Shaping a nanobody against RuvC

RuvC from Azorhizobium caulinodans is a crossover junction endodeoxyribonuclease, an enzyme that cuts Holliday junctions in DNA. The site considered here combines an alanine-rich helical surface with charged residues on neighbouring strands and loops.

Target sequence: MTNGMIRIIGLDPGLRRTGWGVIEAQGTRLTYVACGTILPPENAPMAERLAELHRGLAEVLARHAPDEAAVEETFVNMNPSSTLKLGQARGVVMLAPAQAGLSVAEYAPLLVKKTVVGAGRAEKAQIRMMIGVLLPKATPQTEDAADALAVAVTHAHHRGPAALRRAAL

Starting nanobody: EVQLLESGGGEVQPGGSLRLSCAASGFIFSRVYMSWYRQAPGKQREWVSTIDFNGDTFYAESVKGRFTISRDNAKNTLYLQMSSLRAEDTAVYYCATRPRSRHLRGGPPGDYWGQGTLVTVKP

A model of the two together, with the target as the first chain:
Amino acid sequence: MTNGMIRIIGLDPGLRRTGWGVIEAQGTRLTYVACGTILPPENAPMAERLAELHRGLAEVLARHAPDEAAVEETFVNMNPSSTLKLGQARGVVMLAPAQAGLSVAEYAPLLVKKTVVGAGRAEKAQIRMMIGVLLPKATPQTEDAADALAVAVTHAHHRGPAALRRAAL
Amino acid sequence: EVQLLESGGGEVQPGGSLRLSCAASGFIFSRVYMSWYRQAPGKQREWVSTIDFNGDTFYAESVKGRFTISRDNAKNTLYLQMSSLRAEDTAVYYCATRPRSRHLRGGPPGDYWGQGTLVTVKP
Repeated sequence: MTNGMIRIIGLDPGLRRTGWGVIEAQGTRLTYVACGTILPPENAPMAERLAELHRGLAEVLARHAPDEAAVEETFVNMNPSSTLKLGQARGVVMLAPAQAGLSVAEYAPLLVKKTVVGAGRAEKAQIRMMIGVLLPKATPQTEDAADALAVAVTHAHHRGPAALRRAAL
Repeated sequence: EVQLLESGGGEVQPGGSLRLSCAASGFIFSRVYMSWYRQAPGKQREWVSTIDFNGDTFYAESVKGRFTISRDNAKNTLYLQMSSLRAEDTAVYYCATRPRSRHLRGGPPGDYWGQGTLVTVKP
């Protein structure tokens, strides 16, 4: 039996676009809080882009004060340059909530799709549609924001003592 | 028990200044984010500013450059220095926080709000 409400931030890492979504969970009941996208300047040096990503995340964390964080796992493939850049962005996305004292759980993209749509194969439009069903007040303006909300929903369904203990260390 | 008490509201002319204060108790003040929100008549409550436990500050676009948030951890007091006030700034201003269980001295975790202090900017 769940004693109280927790606030979850879901994060969809990317150097050009990082999605974030905040929900509250009380048992099986989910409530939309906010979502958005952080857009570091594309024509700035990498260090400046990462600093702006961190600043944007710090603001979101401060404004919404979530209790737990969830990040989608990135499948790293064979493109070394884009893999390195995504890894740099992902590092910042993990660091910011950890610095805020949050546990940070990670979820595979397949699990996120299965949780939200009921199937492991899902198009972005299906994910966005199901977010509207699961979170009726949600109005994500980007696929990244919708994906981040999906990560938050996934965490709400799969969080448990073992997962939280692993994420906190 | 968490208590948040705002003060310093009042009437001002456009372009004027006010300093709001929020006295806080019931939690480890130095370990939490502290925020100001406002609610104009007939509108939804909107975020104004937040200061984190490291002293970093964040502002809504509508108040950047005009409002300054600060905290005094020794006095458990949150401040909002407002300047260059406009008619659109007329609202009830609320102090708010969301402490975690480990930072509470009693009561449940979650959102806590003060009762608010009215700021009126005369047309």

Numbering is sequential along each chain and follows no antibody scheme. At the start, binder Y33, W47, T50 and F58 rest against the target helix around A62. In the third binding loop, CDR3, binder R98 forms a salt bridge with target D67, and binder D111 forms another with target R7.

Each variant is built from, and compared with, the best design so far, called the template. All structures and effects are computed, with none measured by experiment.

What do S35I in CDR1 and F53N in CDR2 do together?

Result: The pair is predicted to be slightly harmful. I35 brushes target A65, while N53 gives up the ring's faint contact with target Q99 and A100. The binder shifts, and its D111 loses the salt bridge to target R7. Either replacement could be responsible.

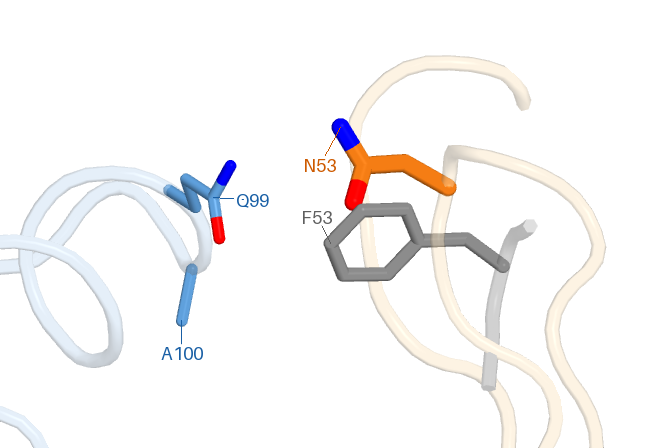
F53N near target Q99 and A100, with the old side chain gray, the new one orange and target residues blue. These views use one predicted model apiece and draw its polar contacts as dashes; some don't hold up in repeat predictions, and the text doesn't count them.

What about a charge reversal in CDR3, R102E?

Result: The modelled interface improves slightly, and this becomes the template. The arginine only grazes target G101, and the glutamate has no lasting contact. Less positive charge in an arginine-rich loop may help.

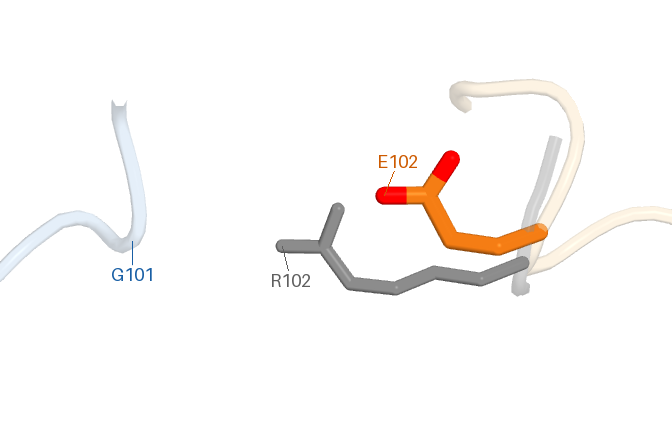
R102E beside target G101.

How does R31S in CDR1 combine with S101R and H103Q in CDR3?

Result: The trio is predicted to stabilize the complex and is carried forward. None of these positions holds a target contact before or after. Nearby, binder R100 gains a hydrogen bond to the backbone of target A100 and leans on target L102, suggesting an indirect effect on loop shape.

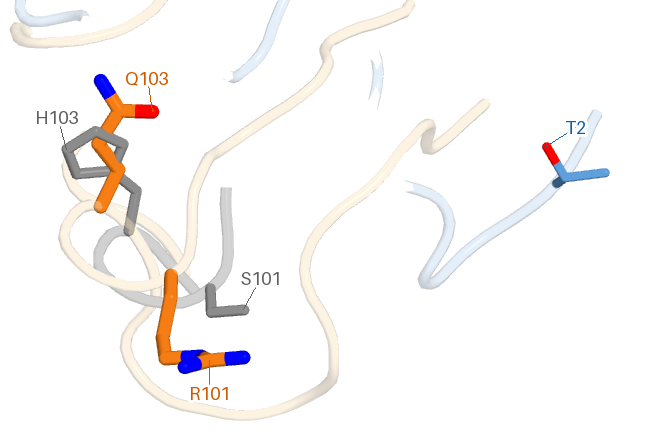
S101R and H103Q with target T2.

Does removing a CDR2 charge with D56N matter?

Result: It is predicted to be harmless but no help, so the template stays. Neither side chain engages the target. Binder R100 lets go of target A100 and L102, so those contacts seem dispensable.

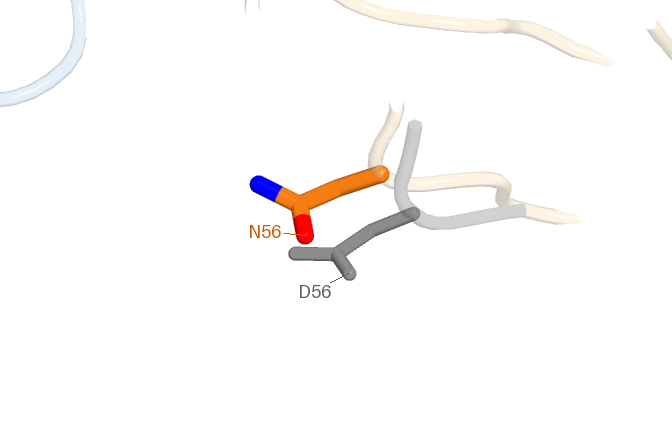
D56N, with no target residue close enough to draw.

What follows from F58L in CDR2 and R98L in CDR3?

Result: The modelled interface deteriorates severely, and the binder can no longer be placed reliably. In the template, F58 covers target A58, E59 and A62, while R98 pairs with target D67 and hydrogen-bonds to the backbone of target A65. Leucine offers neither a flat ring nor a charge, though the two losses cannot be weighed separately.

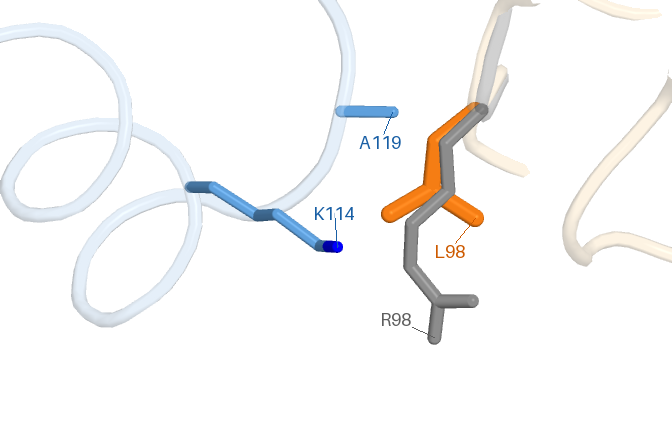
R98L with target K114 and A119, the earlier binder superimposed on the variant's pose.

How do Y33L, F58Y and R105L, one in each binding loop, fare?

Result: The predicted effect is neutral, and none is kept. L33 only skims target L61, A62 and A65, where the tyrosine sits snugly. Y58 preserves the ring's contacts, and position 105 stays free of the target. Elsewhere, binder R98 and R100 lose hydrogen bonds to the target backbone while binder T50 gains one, perhaps in partial compensation.

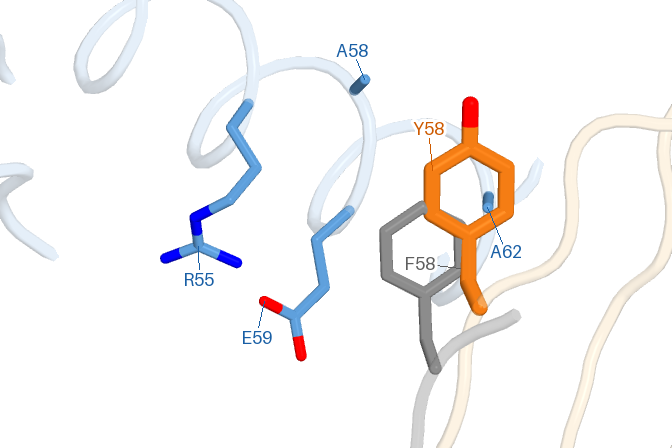
F58Y with target R55, A58, E59 and A62.

What happens with F53T and F58N in CDR2 plus R100W in CDR3?

Result: These are predicted to destabilize the complex greatly, leaving no dependable binding arrangement. The variant removes one ring from target Q99 and A100 and another from the helix around target A62, along with the arginine that reaches target A100 and L102. Lost aromatic packing is a plausible cause, but the bulky tryptophan may contribute.

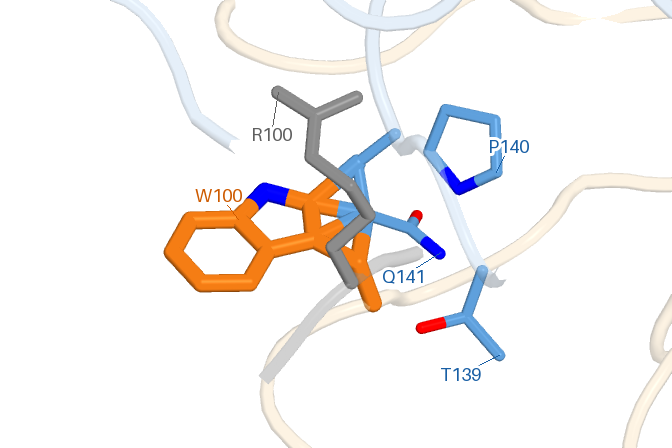
R100W with target T139, P140 and Q141, the earlier binder superimposed on the variant's pose.

What does N54G do in CDR2?

Result: It is predicted to be harmful. Position 54 has no persistent target contact in either form. Binder R100 leaves target A100 and L102, while binder P108 and P109 reach target M1 and T2. Glycine may alter the loop's flexibility, but the contacts give no clear explanation.

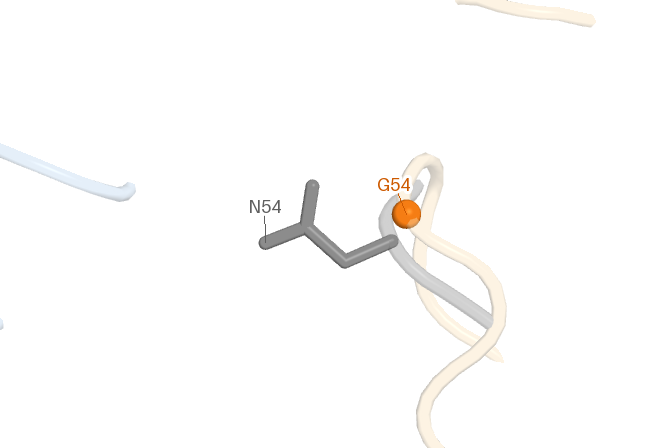
N54G, with no target residue in drawing range.

And P99L, within CDR3?

Result: The modelled interface deteriorates. Neither residue holds on to the target, but the adjacent binder R98 loses its hydrogen bond to the backbone of target A65, even as new packing appears elsewhere. Proline restricts the backbone and may help organize the loop in this template.

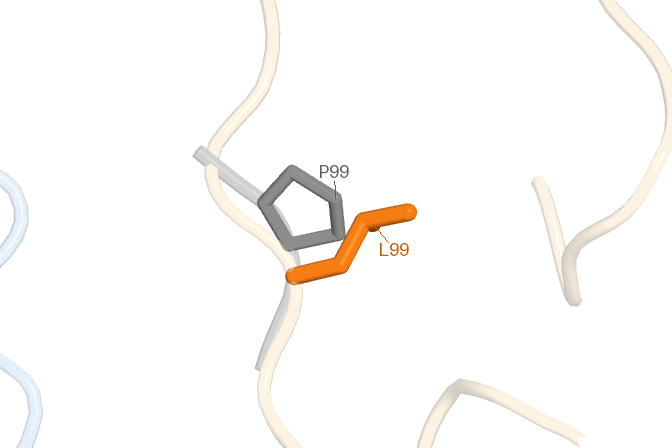
A close-up of P99L without target residues.

How does a larger ring, F58W, suit CDR2?

Result: The replacement is predicted to destabilize the complex. Tryptophan covers target A58, E59 and A62 just as phenylalanine does, but other contacts rearrange, with binder Y33 trading target L61 for A100 and binder R98 and R100 losing hydrogen bonds. The extra bulk may change how the binder sits.

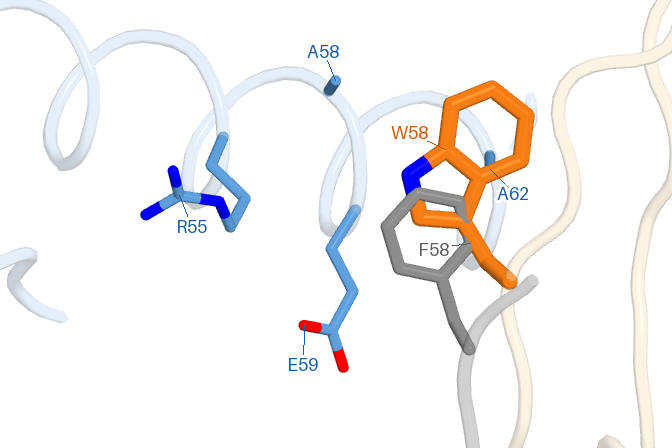
F58W with target R55, A58, E59 and A62.

What is the effect of D111V in CDR3?

Result: It is predicted to be very harmful. The aspartate touches target M1 and forms a salt bridge with target R7, whereas valine makes no lasting contact and the binder docks differently. That charge pair probably helps fix the orientation, outweighing any repulsion from nearby target E24.

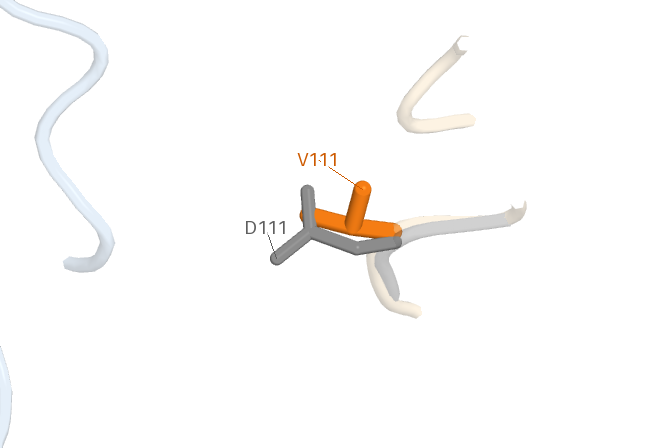
D111V, with the earlier binder superimposed on the variant's pose and no target residue drawn.

What if R98Q accompanies D111V in the same loop?

Result: The modelled interface deteriorates sharply, with no trustworthy placement of the binder. The charges that pair with target D67 and R7 are both gone. Since D111V is already damaging alone, the cost of R98Q remains unknown.

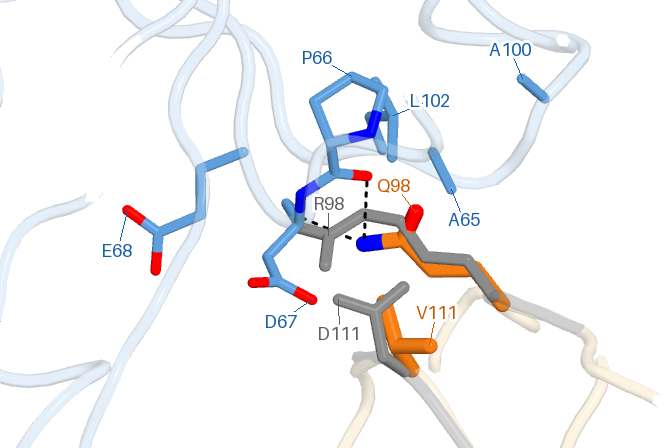
R98Q and D111V with target residues including A65, D67 and E68, the earlier binder superimposed on the variant's pose.

How does T50L in CDR2 play out?

Result: It is predicted to destabilize the complex severely, and no convincing pose emerges. Threonine lies directly against target A62, and in some models hydrogen-bonds to its backbone. Leucine is larger and lacks the hydroxyl, so it probably crowds a close-fitting spot.

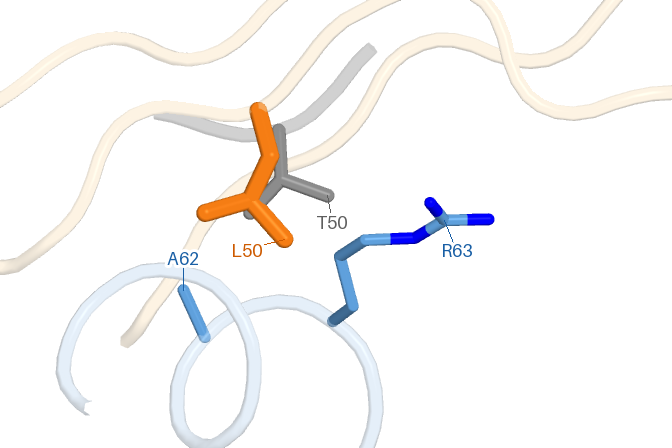
T50L beside target A62 and R63.

What comes of pairing D52T with N54G in CDR2?

Result: The pair is predicted to be helpful, and both enter the template. Neither position engages the target before or after. Binder T50 gains a hydrogen bond to the backbone of target A62, and binder Y33 moves from target L61 to A100, while binder R98 and R100 lose hydrogen bonds to target A65 and A100. Because N54G alone hurts the same template, D52T appears to make the difference, perhaps by reshaping the loop. Whether it needs the glycine is untested.

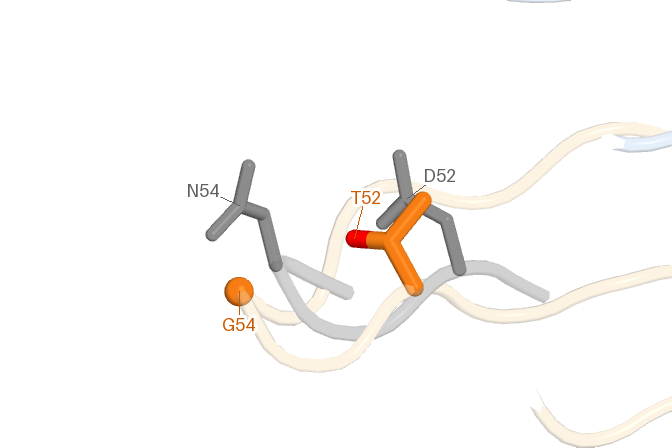
D52T and N54G, with no target residue near enough to show.

Does Y112V, at the end of CDR3, change anything?

Result: The modelled interface is about as good as before, and the template stands. Valine loses the tyrosine's contact with target M1. Binder R100 gains a salt bridge with target D67, which may offset this.

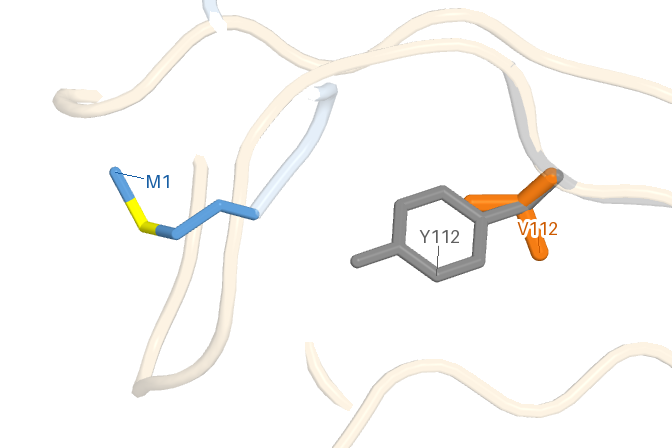
Y112V beside target M1.

How does CDR3 respond to P99L together with R105P?

Result: The combination is predicted to be harmless, though it is not adopted. Both positions remain without steady target contacts, while binder R98 exchanges a hydrogen bond to target M5 for a salt bridge with target E24. Either R105P or the revised CDR2 could explain why P99L is tolerated here.

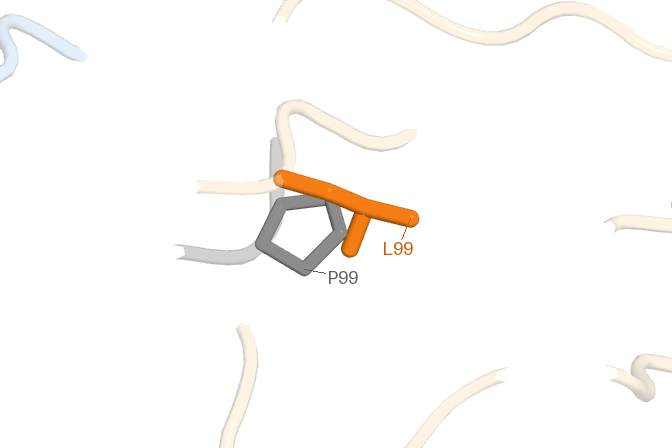
P99L, shown without target residues.

What does F58Y in CDR2 do on its own?

Result: Predicted stability is essentially unchanged, so phenylalanine stays. Tyrosine lies over the same target A58, E59 and A62, suggesting that the six-membered ring does the work and the hydroxyl is simply accommodated. New hydrogen bonds from binder R100 and R101 to the target backbone bring no net gain.

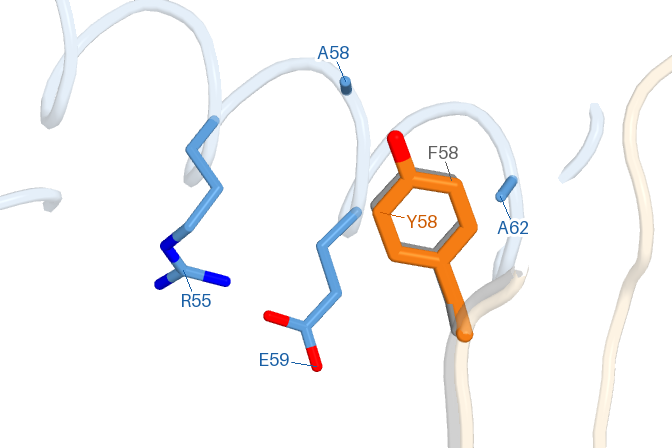
F58Y alongside target R55, A58, E59 and A62.

The best design overall carries R31S, D52T, N54G, S101R, R102E and H103Q. Its interface is modelled with confidence and is predicted to be far better than the starting one.

Final nanobody: EVQLLESGGGEVQPGGSLRLSCAASGFIFSSVYMSWYRQAPGKQREWVSTITFGGDTFYAESVKGRFTISRDNAKNTLYLQMSSLRAEDTAVYYCATRPRREQLRGGPPGDYWGQGTLVTVKP

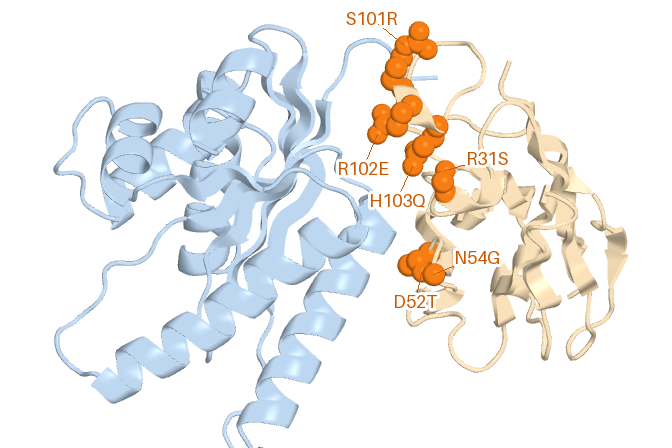
The whole final complex, with the target pale blue, the binder pale orange and side chains that differ from the start as orange spheres.

On this target, the predictions favor aromatic side chains over the small alanines, with a compact residue among them. Binder F58 covers target A58, E59 and A62, where tyrosine serves equally well and tryptophan less well. Binder T50 fits against target A62 and bonds to its backbone. Binder Y33, W47 and F53 complete the patch over target A62, R63 and A100, though none is tested alone.

Beside this patch, the models favor complementary charges: an acid at binder position 111 for target R7, and probably arginine at binder position 98 for target D67, although R98 is only ever replaced in combination. They argue against leucine at 50, against valine in place of the acid at 111, and against combinations that strip the ring from 58. The predicted gains all come from loop positions with little or no direct contact, which favors preserving the central contacts and varying the loops around them.